The target is a helix-turn-helix domain-containing protein, or possibly one domain of it. The site considered here is mostly helical, with a hydrophobic patch, several arginines and adjoining loops.

Target sequence: MVANMTPTETPAPPTEGTVTEASNAFDIPKRSLHRAIERGMIPARKIGPLFVVDMEAARLYGEVFKARRALDAYTGRAGGDE

The binder is an antibody Fv made of heavy chain (HC) and light chain (LC) variable domains.

Starting sequence: VH: QVQLVQSGAEVKKPGASVKVSCKASGYTFTHFYINWMRQAPGQGLEWMGRINPQNLETTYADKFQGRVTFTLDTSISTAYMELSRLRSDDTAVYYCARPDMAVLGALPYWGQGTLVTVSS VL: DVVMTQSPLSLPVTLGQPASISCRSSQSLVYEDGFRLLHWYLQKPGQSPQLLIYLGSRRASGVPDRFSGSGSGTDFTLKISRVEAEDVGVYYCMQDYQNPETFGQGTKLEIK

A model of the two together, with the target as the first chain:
């Protein structure tokens, strides 16, 4: 099947990736991704010793993670004063 | 809109089993775990465990290991909790709940609760 | 298990006055990513628990700004700046730092 992308569209990230790949792609700490998997926030499956995650879910989780951390930094408080 | 709708109240005798259902709607059922909690009358909340609807992997709190089983029917987006060898101190309201990314793993969505009464 | 201890267990409050509820954990709830894995729930009479505060200080959607959470490490506080009649119920803190997830005993808030 020929790709249907146009110059104005960015190709989607791979459908699945390892925790390391998601961590690098979306700038999320690996331990945060592992917790997200263990708490059922991100679809994942295990292949041998590795977790393989839904990359779009990991991207969205990463946006929420970074937004919450940025808000904490903006208010000058890690978990105190909102 | 996310909803979790549980089965109705049950009255059981000691030694019996109970199976509570939790029907999910408003989201892709396999994308989020289902957690189970209970609350004895006049008491606080107690986490029983959770199940991954994608691969059926379960985590049970040690207190319930060996007596509780979580199952699913993905074709009707329904989770089940079965508790066996019931005792009078298993009388409680049982809840299902779902985490969310927007609250980074907290539980914003709860079922309405199912009262299970165990009496001789 | 992480033990969650709330105080007070019973909290009568006059309408319009502030209220404060303490929650102490038997170990730090600060995860390596800096987030505090401590949440607050309100169970109104006859209802399921509802999420009020997540990650120690963040209000859930639809929660009025008179509710605030603070604290870190092992000591956490929920404050209501001006208690309203709809705030009646039992307040629970909850940790999801490690399995099993555990709740405090609850604090029953009543209008006196």
């Amino acid at each position: 099947m020929v790709a249907n992308m146009t110059p104005t569209e960015t190709p989607a990230p791979p459908t699945e990736g390892t925790v390391t790949e998601a961590s690098n792609a979306f700038d999320i700490p690996k331990r945060s991704l592992h917790r997200a998997i263990e708490r059922g926030m991100i679809p994942a499956r295990k292949i041998g010793p590795l977790f393989v995650v839904d990359m779009e879910a990991a991207r969205l989780y990463g946006e929420v993670f970074k937004a919450r951390r940025a808000l904490d930094a903006y208010t000058g408080r890690a978990g105190g004063d909102e | 809109q996310v909803q979790l709708v549980q089965s109705g109240a049950e009255v059981k005798k000691p030694g019996a089993s109970v199976k509570v259902s939790c029907k999910a709607s408003g989201y892709t059922f396999t994308h989020f775990y289902i957690n189970w909690m209970r609350q004895a009358p006049g008491q606080g909340l107690e986490w029983m465990g959770r199940i991954n609807p994608q691969n059926l992997e379960t985590t049970y709190a040690d207190k319930f290991q060996g007596r509780v089983t979580f199952t699913l029917d993905t074709s009707i987006s329904t989770a089940y909790m079965e508790l066996s060898r019931l005792r009078s101190d298993d009388t409680a309201v049982y809840y299902c709940a779902r985490p969310d990314m927007a609250v980074l793993g907290a539980l914003p969505y709860w079922g309405q609760g199912t009262l299970v009464t165990v009496s001789s | 298990d992480v033990v969650m201890t709330q105080s007070p267990l019973s909290l009568p409050v006059t309408l319009g006055q502030p209220a404060s509820i303490s929650c102490r954990s038997s170990q730090s709830l600060v995860y390596e990513d800096g987030f505090r894995l401590l949440h607050w729930y309100l169970q109104k009479p006859g209802q399921s628990p509802q999420l009020l505060i997540y990650l120690g200080s963040r209000r859930a959607s639809g929660v009025p700004d008179r509710f605030s959470g603070s604290g870190s490490g092992t000591d956490f506080t929920l404050k209501i700046s001006r208690v309203e009649a709809e705030d009646v119920g039992v307040y629970y803190c909850m940790q999801d730092y490690q399995n099993p997830e555990t709740f405090g005993q609850g604090t029953k808030l009543e209008i006196k």

Numbering runs sequentially along each chain, and residues without an HC or LC prefix belong to the target. Every structure and change in binding described here comes from computation, not from experiment.

## Design 1

Are HC aspartate 100 to threonine and LC glutamate 32 to glutamine likely to strengthen binding? No, together they are predicted to weaken it.

In the starting design, HC Asp100 only grazes Met41, while LC Glu32 lies against Arg31 and forms a salt bridge with it. Each edit removes a negative charge, which may matter at an arginine-rich site. The variant has no reliable modelled pose, however, and neither edit can be singled out. The start remains the running best.

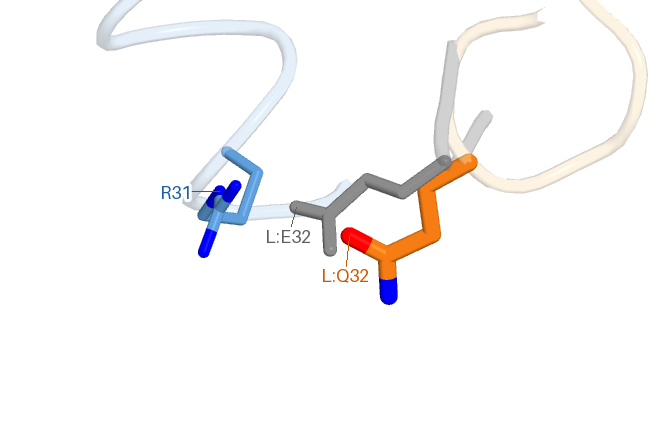
LC glutamate 32 to glutamine is overlaid on the earlier pose, with the old side chain gray, the new one orange and target Arg31 blue. Dashes in these pictures mark polar contacts in a single prediction; the description keeps to bonds found in a majority of the models.

## Design 2

How do HC tyrosine 33 to leucine and LC glutamate 32 to aspartate affect the bound state? They are predicted to destabilise it.

HC Tyr33 hydrogen-bonds to the backbone of Ile37 and rests against Arg39 and Gly40. Leucine has neither its hydroxyl nor its flat ring, while LC Asp32 keeps the charge facing Arg31 but shortens its reach. Either could be costly, though the new contacts are too uncertain to tell. Both edits are dropped.

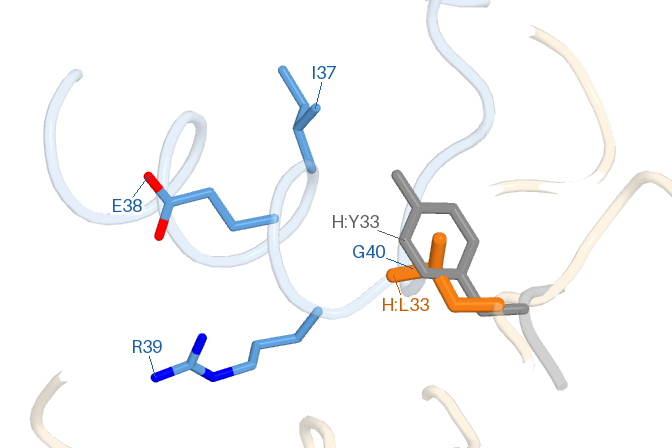
HC tyrosine 33 to leucine is shown with target Ile37, Glu38, Arg39 and Gly40.

## Design 3

Should LC glutamate 32 to serine go into an affinity-maturation round? Yes, it is predicted to boost binding, and this design becomes the running best.

LC Ser32 gives up the salt bridge and packing with Arg31 and now only brushes it. The contacts do not explain the gain. One possibility is that the salt bridge returns too little to pay for immobilising a flexible side chain and stripping away its water.

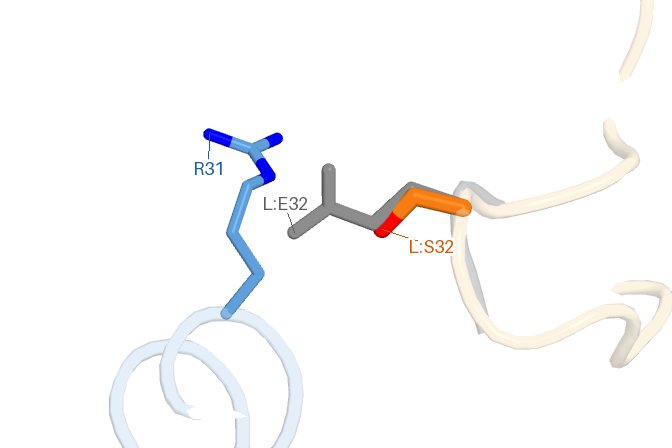
LC glutamate 32 to serine is shown beside target Arg31.

## Design 4

Does HC leucine 104 to phenylalanine raise, lower or preserve binding? It lowers predicted binding, so the leucine stays.

HC Leu104, in CDR-H3, sits against Tyr61, Val64 and Arg68, and its backbone hydrogen-bonds to Arg35. Phenylalanine keeps that packing and adds Phe65, but loses the bond. Elsewhere, HC Ala102 and LC Arg58 lose hydrogen bonds with Arg68, HC Phe32 no longer packs against Met41, and LC Arg58 comes near the similarly charged Arg77. The larger ring seems to fit only by unsettling the surrounding interface.

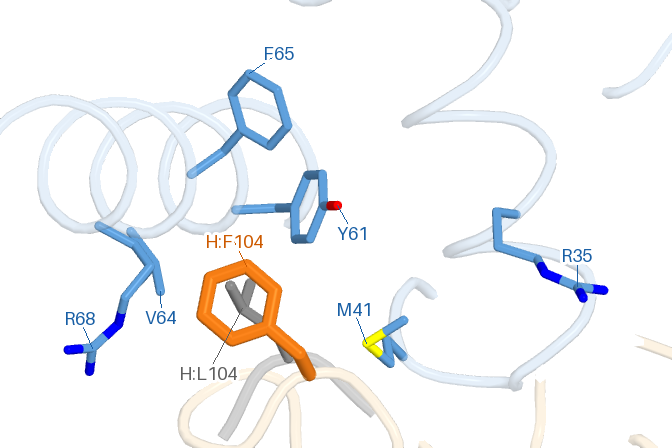
HC leucine 104 to phenylalanine is shown among target Arg35, Met41, Tyr61, Val64, Phe65 and Arg68.

## Design 5

True or false: does LC aspartate 33 to tryptophan strengthen binding? False; computed binding gets much weaker, and the edit is discarded.

LC Asp33, in CDR-L1, hydrogen-bonds to the target's Ser32 and touches Phe65. The tryptophan variant cannot be placed with confidence. A bulky, neutral indole is plausibly a poor substitute for a compact hydrogen-bond acceptor, even beside an aromatic residue.

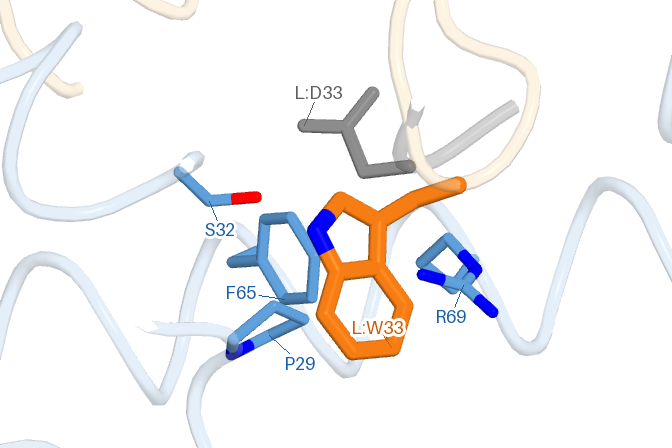
LC aspartate 33 to tryptophan is overlaid on the earlier pose near target Pro29, Ser32, Phe65 and Arg69.

## Design 6

Are HC phenylalanine 32 to glutamate and HC glycine 105 to proline likely to strengthen binding? No, they are expected to weaken it greatly.

HC Phe32, in CDR-H1, leans on Met41, which HC Gly105 just reaches from CDR-H3. Glutamate would bring a charge to this hydrophobic contact, and proline would restrict a backbone that glycine leaves free. With no dependable pose, both explanations remain open. Neither edit is kept.

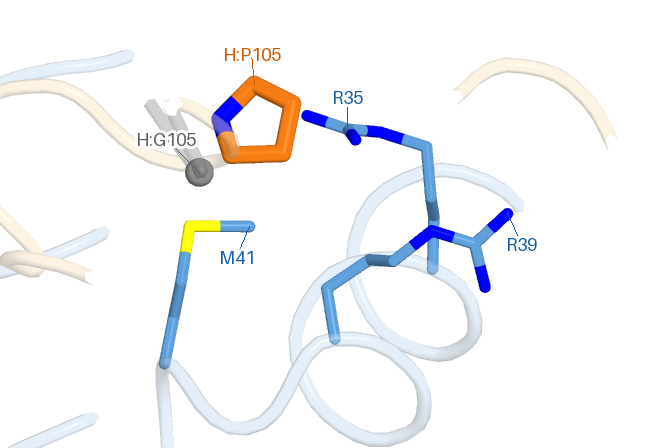
HC glycine 105 to proline is overlaid on the earlier pose near target Arg35, Arg39 and Met41.

## Design 7

What does HC glycine 105 to threonine do to the bound state? It strongly destabilises the modelled complex, so the glycine stays.

HC Gly105 has only a glancing contact with Met41, yet replacing it alone leaves no trustworthy pose. The loop may need a backbone shape that glycine favors, or there may be no room for a side chain. Either would also fit the proline design.

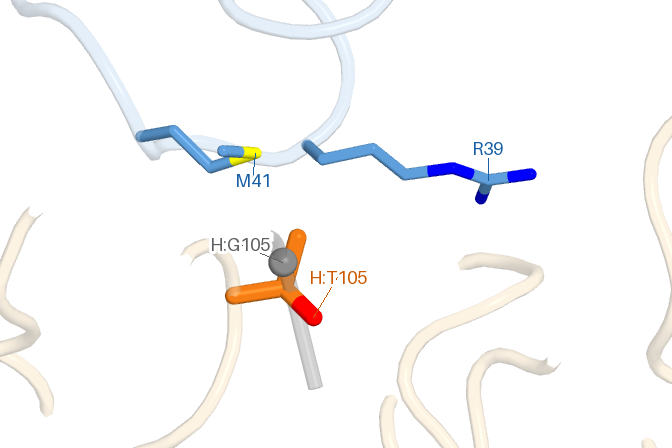
HC glycine 105 to threonine is shown with target Arg39 and Met41.

## Design 8

Does LC arginine 58 to histidine belong in an affinity-maturation round? Yes, it brings a large predicted gain and joins the running best.

LC Arg58, in CDR-L2, packs against Arg68 and Leu71, hydrogen-bonds to the Arg68 backbone and forms a salt bridge with Asp72. It also holds its positive charge close to that of Arg68. Histidine keeps the packing, loses the backbone bond and meets Asp72 through a hydrogen bond, while LC Tyr54 gains packing against Arg68. Because histidine is mostly neutral, relief from repulsion probably outweighs the lost interactions.

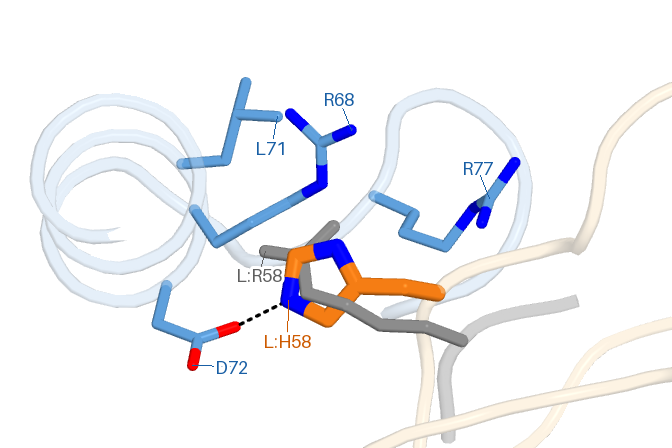
LC arginine 58 to histidine is shown with target Arg68, Leu71, Asp72 and Arg77.

## Design 9

Do HC phenylalanine 32 to aspartate and HC methionine 101 to glycine raise, lower or preserve binding? They are predicted to lower it sharply.

HC Met101 stretches from CDR-H3 across Met41, Ala57, Leu60 and Tyr61, and HC Phe32 also covers Met41. Removing one side chain and making the other acidic probably strips away hydrophobic packing, although no convincing pose emerges to show this. The running best is unchanged.

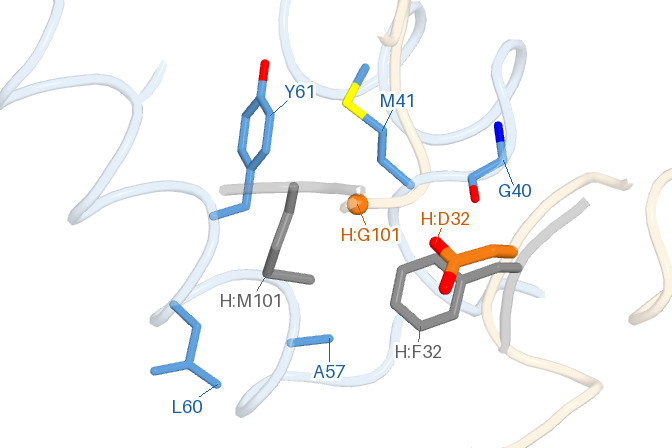
HC methionine 101 to glycine and HC phenylalanine 32 to aspartate are overlaid on the earlier pose near target Gly40, Met41, Ala57, Leu60 and Tyr61.

## Design 10

True or false: do HC methionine 101 to isoleucine and LC asparagine 99 to aspartate strengthen binding? True; predicted binding improves, and both edits enter the running best.

HC Ile101 still meets Met41 and Tyr61, but trades Ala57 and Leu60 for Val64. In CDR-L3, where LC Asn99 hardly reaches Arg39, LC Asp99 forms a salt bridge with it, though close to the negative Glu38. HC Arg50 also stops packing against Arg39. The branched hydrophobic side chain, the new charge pair or both could account for the gain.

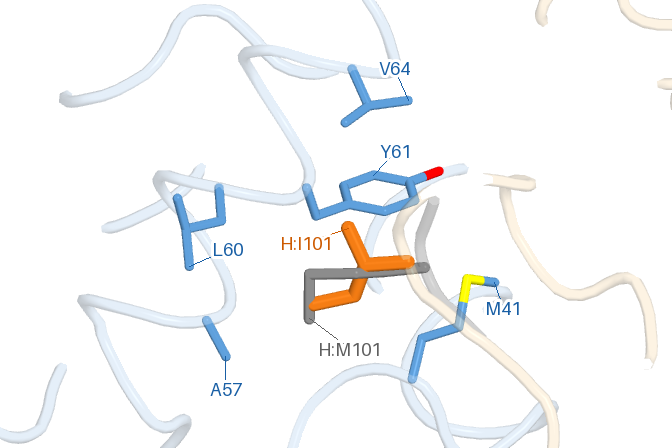
HC methionine 101 to isoleucine is shown among target Met41, Ala57, Leu60, Tyr61 and Val64.

## Design 11

Are LC aspartate 33 to asparagine and LC glycine 34 to alanine likely to strengthen binding? No, the prediction is for far weaker binding, and both are dropped.

LC Asp33 engages the target's Ser32 and Phe65, whereas LC Gly34 has no consistent partner. These chemically modest edits leave the pose unresolved. The lost charge may matter, or the added methyl group may distort CDR-L1.

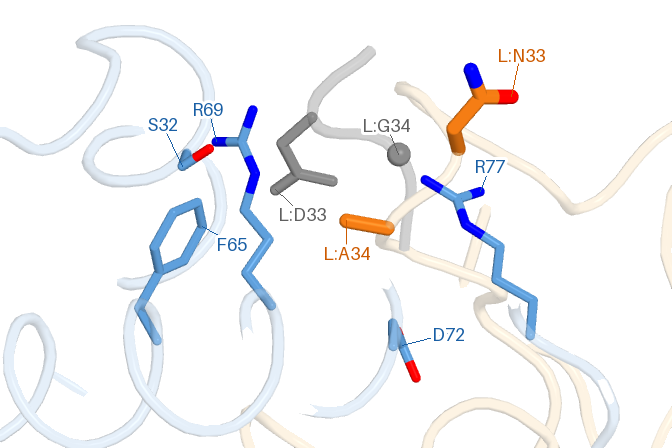
LC aspartate 33 to asparagine and LC glycine 34 to alanine are overlaid on the earlier pose near target Ser32, Phe65, Arg69, Asp72 and Arg77.

## Design 12

How does the bound state respond to HC proline 99 to asparagine and LC aspartate 33 to tyrosine? It is predicted to be much less stable, so neither edit carries forward.

HC Pro99 lightly touches Arg39 and Gly40 and may help shape CDR-H3. The variant's contacts cannot be assigned reliably. Every design replacing LC Asp33 has fared far worse, which suggests a preference for a small acid there, although only tryptophan is tested alone.

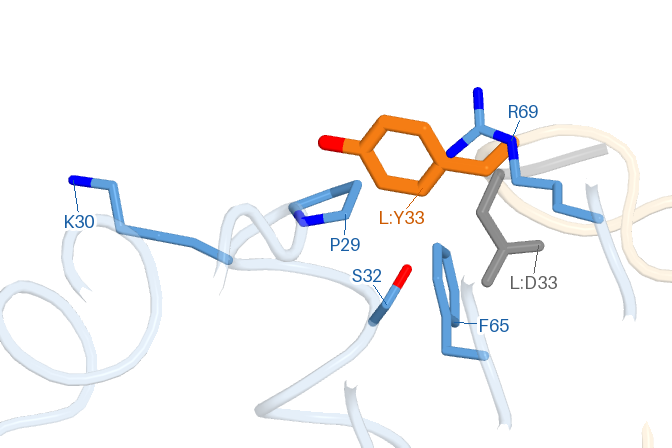
LC aspartate 33 to tyrosine is overlaid on the earlier pose near target Pro29, Lys30, Ser32, Phe65 and Arg69.

## Design 13

Should HC phenylalanine 32 to alanine and LC arginine 36 to histidine go into an affinity-maturation round? No, they are expected to undermine binding, and the running best stands.

HC Ala32 loses the ring's contact with Met41 and merely skims Gly40, while neighbouring HC Tyr33 loses its backbone-to-backbone hydrogen bond with Gly40. LC Arg36, in CDR-L1, lies along Arg77 and bonds to its backbone; the shorter histidine rests against Gly79 instead. Losses on either chain could explain the result.

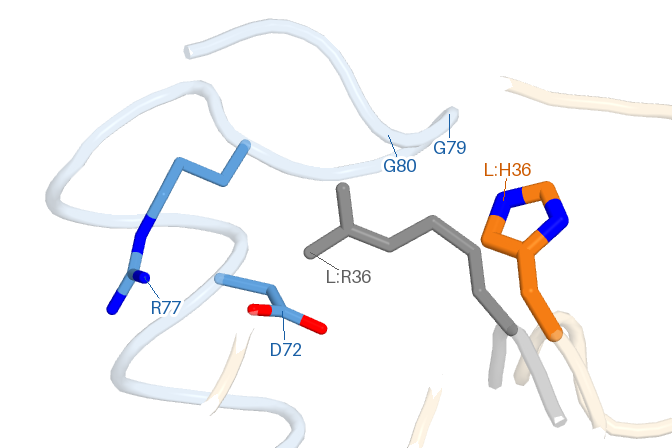
LC arginine 36 to histidine is shown with target Asp72, Arg77, Gly79 and Gly80.

## Design 14

Do HC isoleucine 101 to leucine and LC tyrosine 31 to leucine raise, lower or preserve binding? They lower computed binding by a wide margin and are set aside.

HC Ile101 fits against Met41, Tyr61 and Val64, and LC Tyr31, in CDR-L1, lies against Arg35. Leucine branches differently from isoleucine and lacks the aromatic face that often suits arginine. Without a credible pose or separate tests, the cause stays uncertain.

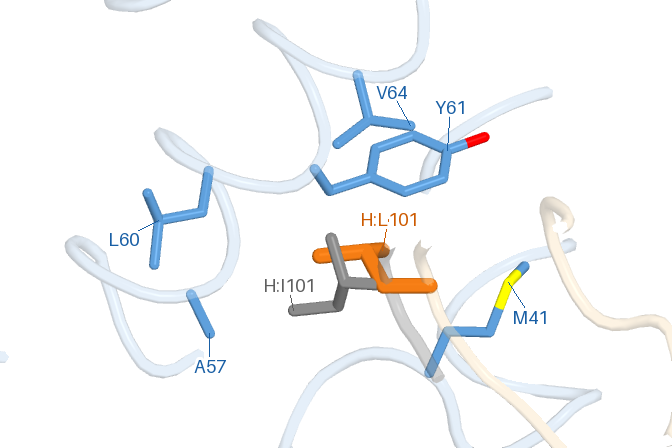
HC isoleucine 101 to leucine is shown among target Met41, Ala57, Leu60, Tyr61 and Val64.

## Design 15

True or false: do LC glycine 34 to aspartate and LC arginine 36 to tyrosine strengthen binding? False; modelled binding gets weaker, and neither is kept.

LC Asp34, like the glycine, finds no lasting partner, and LC Tyr36 gives up the hold on Arg77. LC Asp33 loses its bond to the target's Ser32, and packing is lost between LC Tyr54 and Arg68 and between LC His58 and Leu71. In exchange, HC Pro99 settles against Gly40, LC Tyr31 meets Arg31 and LC His58 hydrogen-bonds to Arg68, which apparently does not compensate.

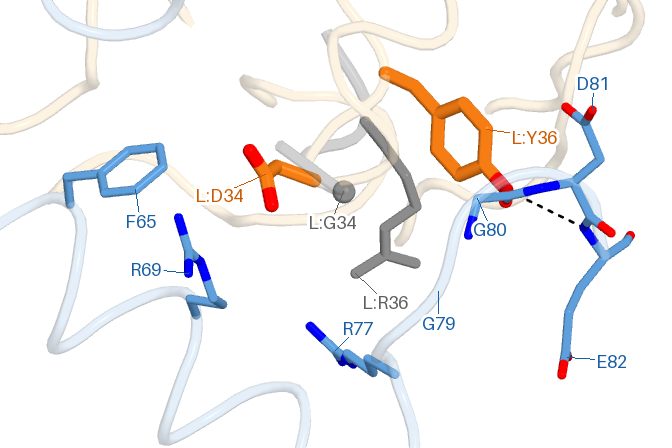
LC arginine 36 to tyrosine and LC glycine 34 to aspartate are shown with target residues including Phe65, Arg69, Arg77 and Gly79.

## The overall best

Which design comes out ahead? Design 10 does, with a confidently modelled interface and far better predicted binding than the start. It carries LC glutamate 32 to serine, LC arginine 58 to histidine, HC methionine 101 to isoleucine and LC asparagine 99 to aspartate.

Final sequence: VH: QVQLVQSGAEVKKPGASVKVSCKASGYTFTHFYINWMRQAPGQGLEWMGRINPQNLETTYADKFQGRVTFTLDTSISTAYMELSRLRSDDTAVYYCARPDIAVLGALPYWGQGTLVTVSS VL: DVVMTQSPLSLPVTLGQPASISCRSSQSLVYSDGFRLLHWYLQKPGQSPQLLIYLGSHRASGVPDRFSGSGSGTDFTLKISRVEAEDVGVYYCMQDYQDPETFGQGTKLEIK

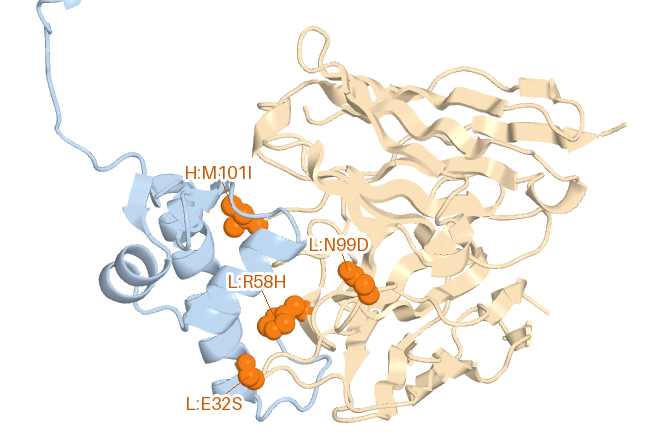
The whole final complex shows the target in pale blue and the binder in pale orange, with side chains that differ from the start as orange spheres.

What does this target want from a binder? The predictions favor well-fitted hydrophobic side chains over Met41, Tyr61, Val64 and Phe65: aliphatic HC Ile101 and HC Leu104, with aromatic HC Phe32 and LC Phe35. Around them, HC Tyr33, HC Arg50 and LC Arg36 supply hydrogen bonds to the target's backbone, and LC Tyr31 lies against Arg35.

They also favor selective use of charge. LC Asp96 pairs with Arg35, LC Asp99 and LC Glu101 pair with Arg39, and LC Asp33 bonds to the target's Ser32. Yet small, neutral LC Ser32 is preferred to a salt bridge with Arg31, and LC His58 to an arginine beside Arg68.

The predictions argue most directly against extra bulk in place of HC Leu104, HC Gly105 or LC Asp33. Paired edits suggest, less firmly, keeping the rings of HC Phe32, HC Tyr33 and LC Tyr31, and leaving LC Gly34 and LC Arg36 unchanged.